User: The starting design is a nanobody against a plasmid maintenance system killer protein from Actinomycetes. How does it sit?

Target: MEAGMLLIYDNEGLRRLAVDAAFRPIEWEPDLVRSYRQKLQSLFAARDREDLRQVASLDLRAENGRDGTRCSIRLVNGSRLLLTFDDSKTDQVTVVAIVGSSMREAAS

Starting binder: EVQLVESGGGLVQAGGSLRLSCAASGFTDEPYAMGWYRQAPGKQRVVVASILESGFTWYPDSVKGRFTISRDNAKNTVYLQMNSLKPEDTAVYYCAKLSDKEGLHPAHWGQGTQVTVSS

Predicted structure:
Amino acid sequence: MEAGMLLIYDNEGLRRLAVDAAFRPIEWEPDLVRSYRQKLQSLFAARDREDLRQVASLDLRAENGRDGTRCSIRLVNGSRLLLTFDDSKTDQVTVVAIVGSSMREAAS
Amino acid sequence: EVQLVESGGGLVQAGGSLRLSCAASGFTDEPYAMGWYRQAPGKQRVVVASILESGFTWYPDSVKGRFTISRDNAKNTVYLQMNSLKPEDTAVYYCAKLSDKEGLHPAHWGQGTQVTVSS
Repeated sequence: MEAGMLLIYDNEGLRRLAVDAAFRPIEWEPDLVRSYRQKLQSLFAARDREDLRQVASLDLRAENGRDGTRCSIRLVNGSRLLLTFDDSKTDQVTVVAIVGSSMREAAS
Repeated sequence: EVQLVESGGGLVQAGGSLRLSCAASGFTDEPYAMGWYRQAPGKQRVVVASILESGFTWYPDSVKGRFTISRDNAKNTVYLQMNSLKPEDTAVYYCAKLSDKEGLHPAHWGQGTQVTVSS
């Protein structure tokens, strides 16, 4: 009886990056998109936040320091994926944003 | 029309503090996500703080603990408090409204405000 985490996306762009292989926005480097999709697979496979802490390559960090529900994990090239956990729903994680210095300016 | 107006830049000695403001107008949706970015001469524009709709804030390691982003929704204004400033913080600082159309990324920019930190 195995269950992975339910992923909730805070915005449509993050959802499309995750589920639509044909979606390739210019603003995101291909290796960043690959890293994002790879790390989502690690989230899907985990049962809860404690499982995620055991995966060293994710480098799960608490952000803001207040209650530990706002976290991040490593992506490529110094970028990170922001996550929010809900203590009342331990098998659920919200995918919030990609942050860091990997964003491109739009091409003309 | 979205408009973002930065203010509060200037010249400050190393170790000093400065507070930037970004007045936003022309938005029809709330809440919204904002970021502060900086660009030194000859370098890429890079993020130094983000604040999301939920109030979730994030900072790169280079400024964590020294910079604080905050938001006053009543004034539609976002702030960047910069403490313990270093010469390497010298840059033009931009605020940006983040878009969710193609992932959360900058979509509207202000004109920028110069911050110069002297040794």

Reply: Numbering runs sequentially along each chain, without an antibody scheme. The binder's CDR2 loop lies against target strands around Leu82 and Val96, CDR3 reaches the target loop bearing Glu27 and Trp28, and the framework adds packing and salt bridges. All structures and outcomes here are computed predictions, untested by experiment.

User: Binder Pro106, in CDR3, rests against target Met103. Is proline 106 to threonine neutral for binding?

Reply: No, it is predicted to be very detrimental. No reliable pose emerges, perhaps because the loop needs proline's rigidity.

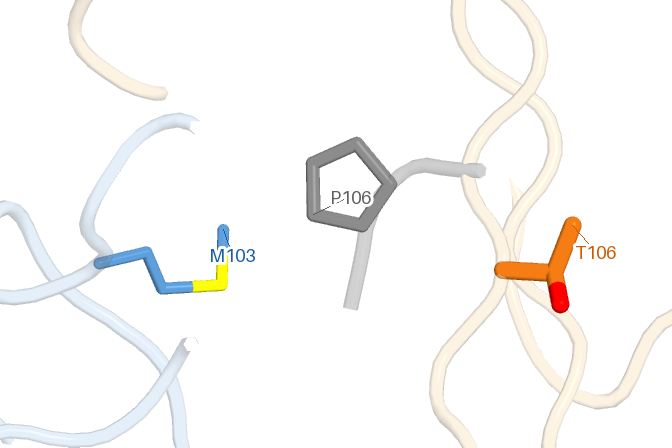
Proline 106 to threonine is overlaid on the earlier pose near target Met103, with the old side chain gray, the new orange and the target blue. Here and below, any dashes link polar atoms that lie close in one sampled model; the text counts only contacts that most of the models share.

User: In CDR2, Trp58 touches target Glu63, Arg80, Leu82, Val99 and Gly100. Does tryptophan 58 to histidine compromise binding?

Reply: Yes, severely, in the prediction. The binder's placement becomes uncertain; the smaller, more polar ring probably cannot cover that patch.

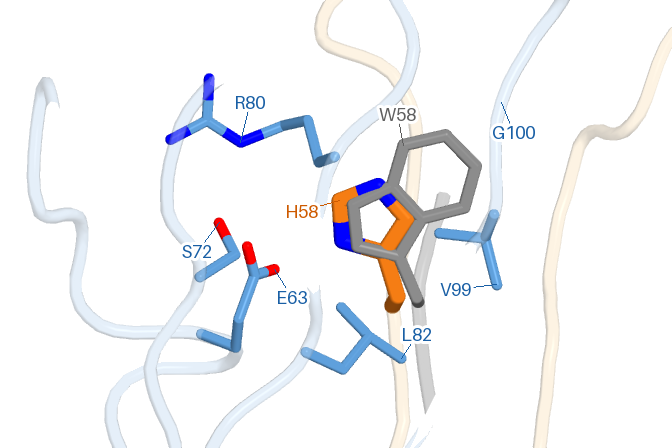
Tryptophan 58 to histidine appears with target Arg80, Leu82 and Val99.

User: Nearby, binder Phe56 nestles against target Glu63, Arg70, Leu82 and Val96. Does phenylalanine 56 to tyrosine outperform the start?

Reply: No, it is predicted to underperform badly, with no dependable pose. The added hydroxyl may fit poorly against those partly nonpolar surroundings.

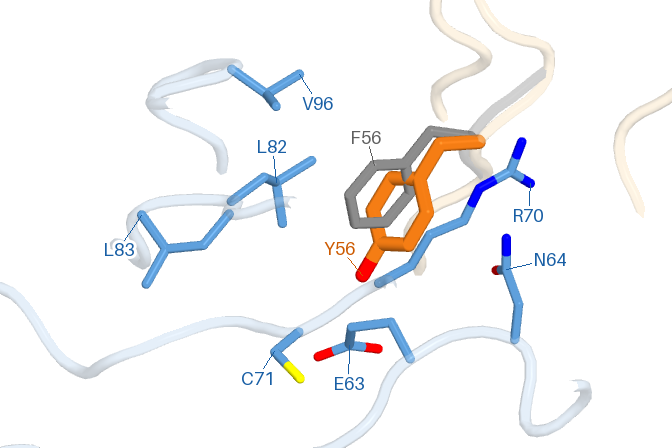
Phenylalanine 56 to tyrosine is overlaid on the earlier pose near target Leu82 and Val96.

User: Asp29, in CDR1, has no lasting target contact. What is the effect of aspartate 29 to phenylalanine?

Reply: Positive, by prediction, making this mutant the incumbent, the best so far and the base for further replacements. Phe29 also lacks steady contacts, so the interface does not explain the gain.

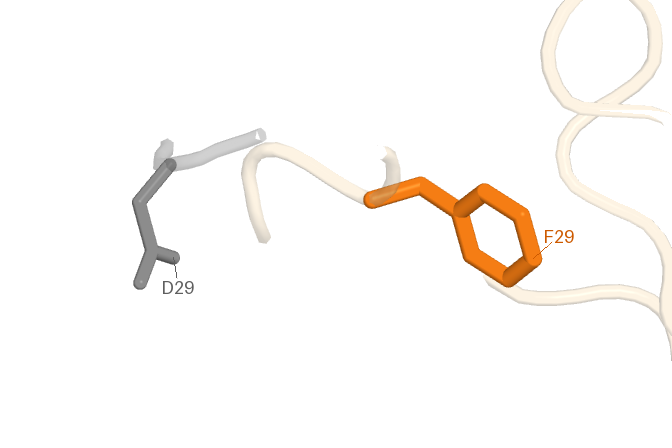
Aspartate 29 to phenylalanine appears with the old binder overlaid on the new pose and no target residue nearby.

User: Binder Ser54 makes a backbone hydrogen bond with target Arg70, which Phe56 also touches. Is serine 54 to glycine plus phenylalanine 56 to leucine neutral?

Reply: No, predicted binding falls sharply, and the pose is unresolved. A looser loop, the missing ring or both could be responsible.

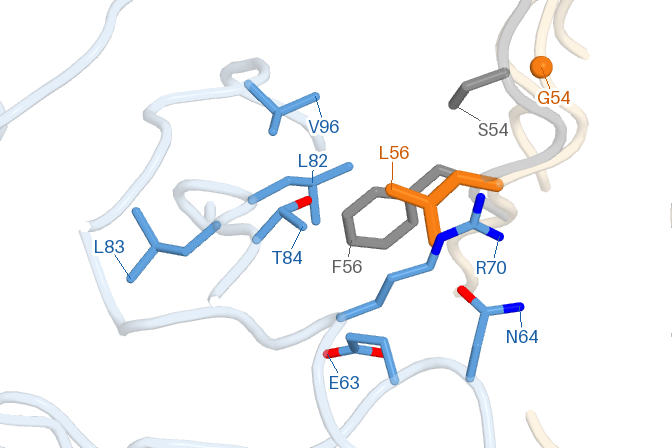
Serine 54 to glycine and phenylalanine 56 to leucine are overlaid on the earlier pose near target Arg70 and Leu82.

User: In CDR3, Glu102 sits near the like-charged target Glu27 and makes a backbone hydrogen bond with target Trp28. Does glutamate 102 to phenylalanine, with tryptophan 58 to phenylalanine over the strands, compromise binding?

Reply: Yes, modelled binding is weaker. Phe102 keeps the bond and contacts target Gly13, Phe23, Pro25, Glu27 and Trp28, while Phe58 loses target Glu63 and Gly100. That loss may outweigh the new packing.

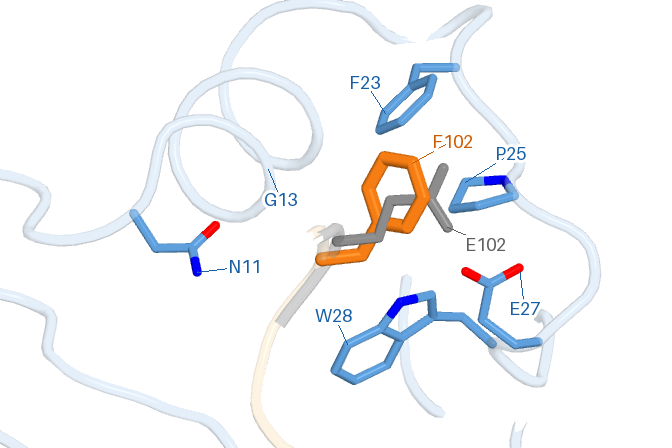
Glutamate 102 to phenylalanine appears with target Phe23, Pro25 and Trp28.

User: Binder Trp58 spans target Arg80, Leu82 and Val99. Does tryptophan 58 to threonine beat the incumbent?

Reply: No, it is predicted to fall far behind. No convincing pose forms, and threonine is probably too short to bridge those residues.

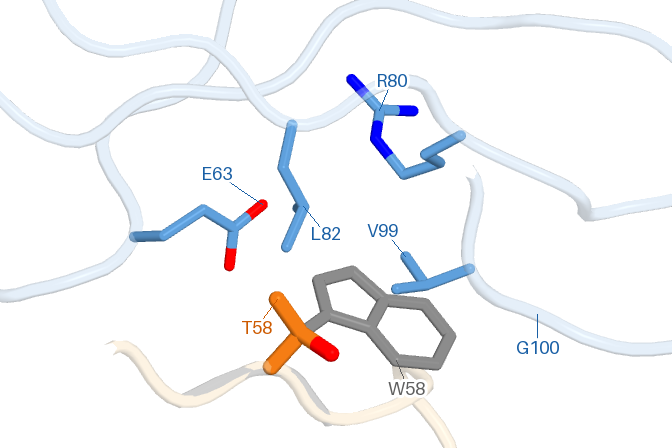
Tryptophan 58 to threonine is overlaid on the earlier pose near target Arg80, Leu82 and Val99.

User: Binder Phe56 meets target Leu82, and binder Glu102 neighbours target Glu27. What is the effect of phenylalanine 56 to leucine plus glutamate 102 to lysine?

Reply: Strongly negative, as computed, with no trustworthy pose. Both mutants carrying Leu56 fare badly, casting suspicion on it, but the charge reversal is not isolated.

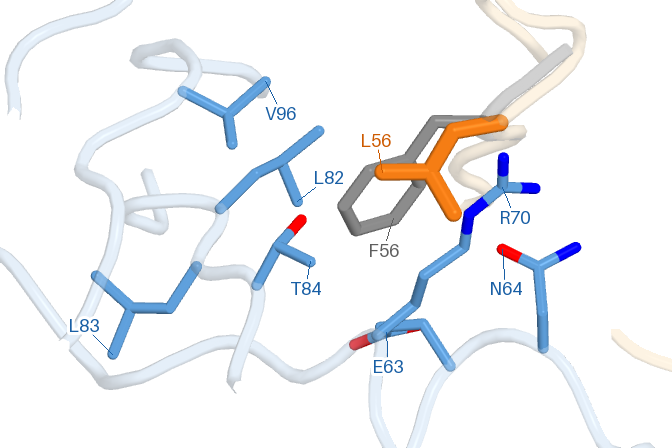
Phenylalanine 56 to leucine is overlaid on the earlier pose near target Leu82 and Val96.

User: Like Glu102, binder His105 adjoins target Glu27; it also touches target Met103 and Ala106. Is glutamate 102 to leucine plus histidine 105 to leucine neutral?

Reply: No, it is predicted to be beneficial, and both carry forward. Leu102 keeps the backbone bond and lies against target Gly13, Phe23, Pro25, Glu27 and Trp28, while Leu105 meets target Glu27, Trp28 and Ala106. Relieved repulsion and nonpolar packing plausibly help, though neither replacement can claim the credit alone.

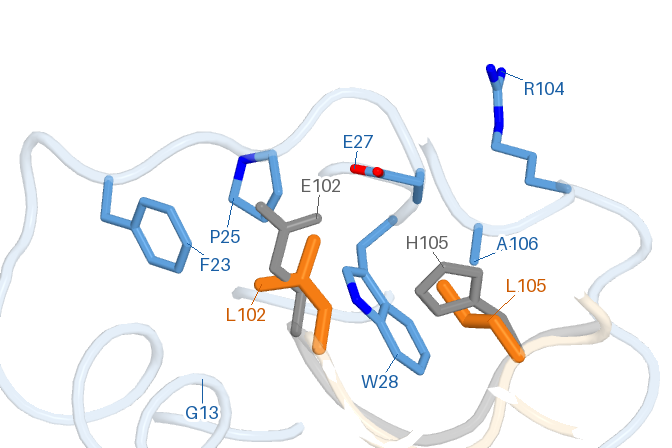
Glutamate 102 to leucine and histidine 105 to leucine appear with target Phe23, Glu27 and Trp28.

User: Binder Phe56 covers target Leu82 and Val96. Does phenylalanine 56 to glutamine compromise the new incumbent?

Reply: Yes, predicted binding suffers greatly, and the placement is doubtful. A flexible, polar amide likely suits those greasy side chains poorly.

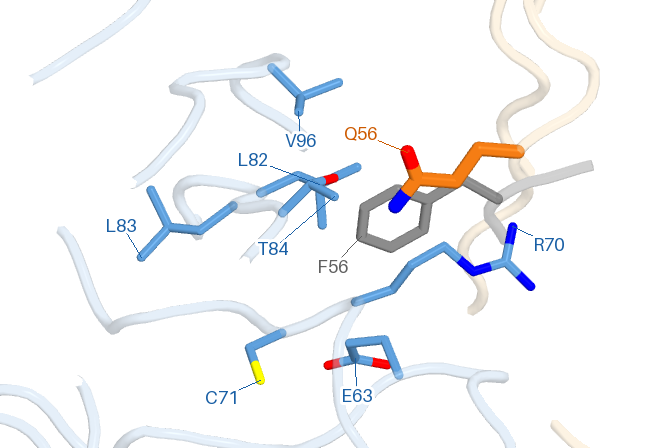
Phenylalanine 56 to glutamine appears with target Arg70, Leu82 and Val96.

User: Asp100, in CDR3, only grazes target Asn11. Does aspartate 100 to asparagine outperform the incumbent?

Reply: Yes, it is predicted to bind better and becomes the incumbent. Asn100 makes a backbone hydrogen bond with target Asn11, and binder Leu104 gains one, main chain to main chain, with target Ile98. Removing the charge may let the loop settle closer.

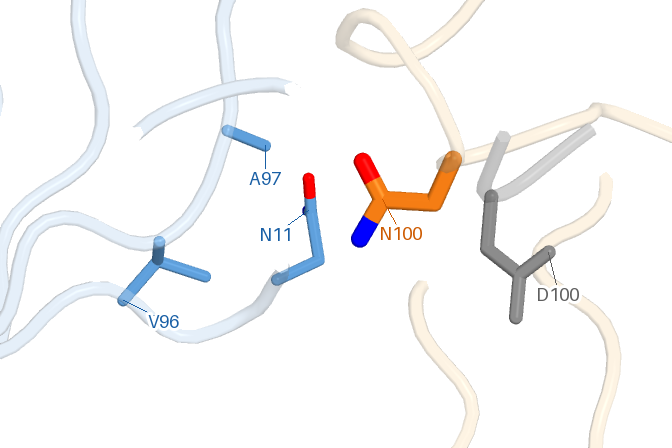
Aspartate 100 to asparagine appears with target Asn11, Val96 and Ala97.

User: Binder Gly103 brushes target Leu14, Trp28 and Ile98, while Phe56 lies on the strands. What is the effect of phenylalanine 56 to valine plus glycine 103 to leucine?

Reply: Very negative, the predictions say. Leu103 presses against target Trp28 and Ile98, but Val56 retains only target Arg70. Although Trp58 gains a hydrogen bond to target Glu63, binder Ser54, Gly55 and Thr57 lose their backbone bonds. CDR2 seems to be unseated, and either replacement could contribute.

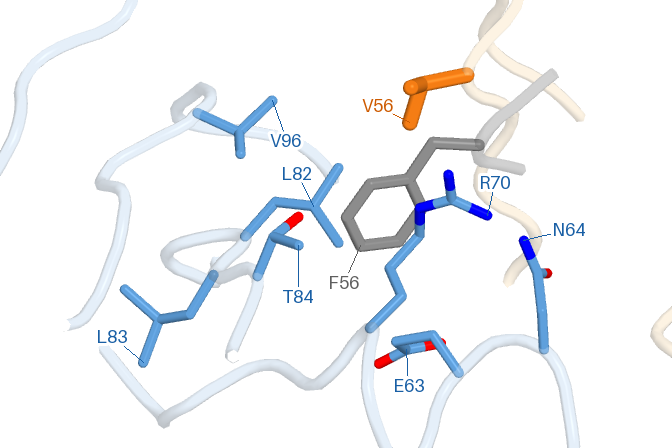
Phenylalanine 56 to valine appears with target Asn64, Arg70 and Leu82.

User: Binder Phe56 also borders the charged target residues Glu63 and Arg70. Is phenylalanine 56 to arginine neutral for binding?

Reply: No, it is computed to be highly detrimental, leaving no credible pose. A charged chain probably cannot reproduce the ring's nonpolar fit.

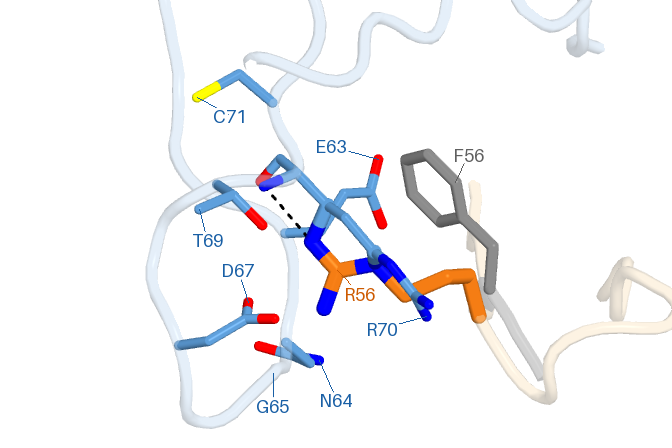
Phenylalanine 56 to arginine appears with target Glu63, Asn64 and Arg70.

User: Binder Trp58 leans on target Arg80 and Leu82, and binder Leu105 on target Trp28. Does tryptophan 58 to arginine plus leucine 105 to phenylalanine compromise binding?

Reply: Yes, heavily, by prediction, and the binder cannot be placed reliably. Losing tryptophan could suffice, given the earlier mutants, so the role of Phe105 remains unknown.

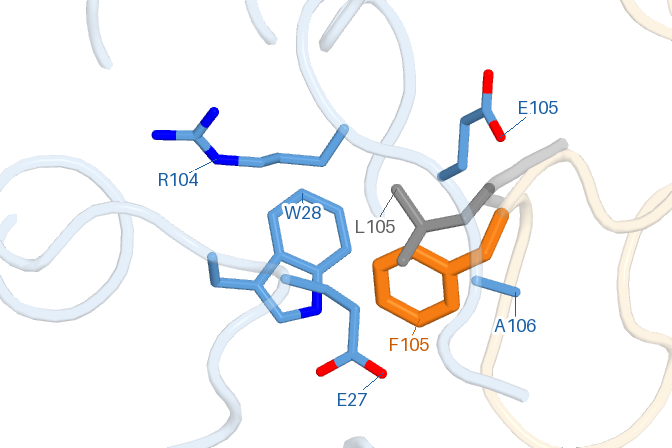
Leucine 105 to phenylalanine is overlaid on the earlier pose near target Glu27, Trp28 and Ala106.

User: Gly55, in CDR2, makes a backbone hydrogen bond with target Asn64. Does glycine 55 to isoleucine outperform the incumbent?

Reply: No, its expected binding is far poorer. Ile55 gains packing and a backbone bond with target Arg70, but the backbone bonds from binder Ser54 to Arg70 and from positions 55 and 57 to Asn64 disappear. A branched side chain may distort the loop.

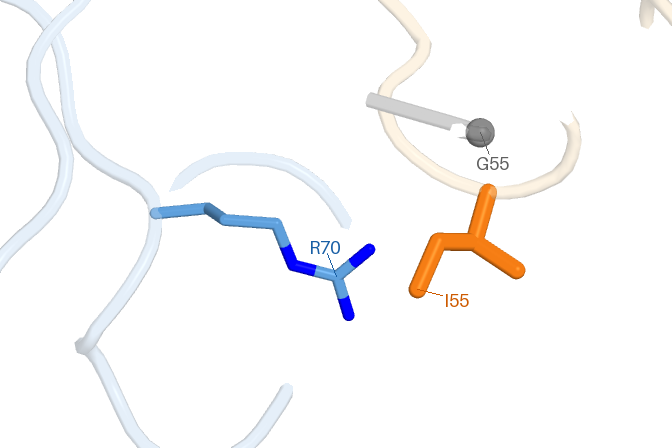
Glycine 55 to isoleucine appears with target Arg70.

User: Binder Gly103 only skims target Trp28 and its surroundings. What is the effect of glycine 103 to arginine?

Reply: Negative, as modelled. Arg103 contacts target Trp28, Leu32 and Ile98, forms a salt bridge with target Glu29 and hydrogen-bonds to target Ser102, but approaches the positive target Arg104. Binder Gly55 and Thr57 lose their backbone bonds to target Asn64, suggesting that added bulk buys local contacts by shifting the binder.

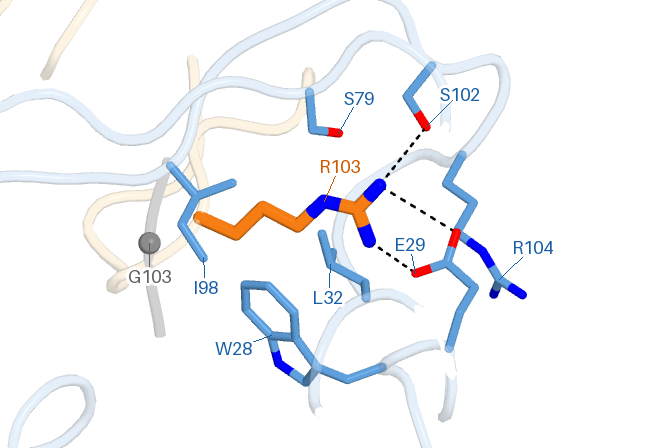
Glycine 103 to arginine appears with target Trp28, Glu29 and Arg104.

User: Binder Phe56 fills the space by target Leu82 and Val96. Is phenylalanine 56 to serine neutral?

Reply: No, the predicted harm is large, with no settled pose. Small, polar serine probably leaves that surface uncovered.

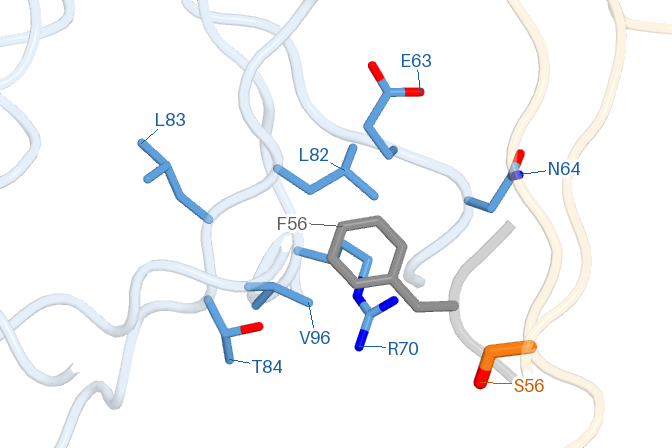
Phenylalanine 56 to serine appears with target Arg70, Leu82 and Val96.

User: Which design ranks highest overall?

Reply: The one combining aspartate 29 to phenylalanine, aspartate 100 to asparagine, glutamate 102 to leucine and histidine 105 to leucine. It is predicted to bind far better than the start, with a confidently modelled interface.

Its sequence: EVQLVESGGGLVQAGGSLRLSCAASGFTFEPYAMGWYRQAPGKQRVVVASILESGFTWYPDSVKGRFTISRDNAKNTVYLQMNSLKPEDTAVYYCAKLSNKLGLLPAHWGQGTQVTVSS

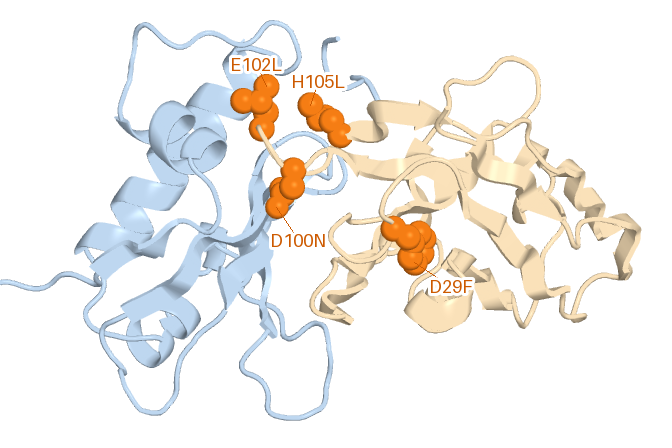
The final complex shows the target in pale blue and the binder in pale orange, with changed side chains as orange spheres.

User: What does this target want from a binder?

Reply: The predictions favor binder Phe56 and Trp58 as aromatic anchors around target Leu82, with Gly55 preserving CDR2's backbone bonds. In CDR3, they favor uncharged Asn100, the leucine pair at 102 and 105 against target Trp28, tiny Gly103 and rigid Pro106. Binder Phe29 helps for unclear reasons. They argue against replacing either anchor, even with another aromatic, and against bulk at 55 or 103, where new contacts come with lost backbone bonds.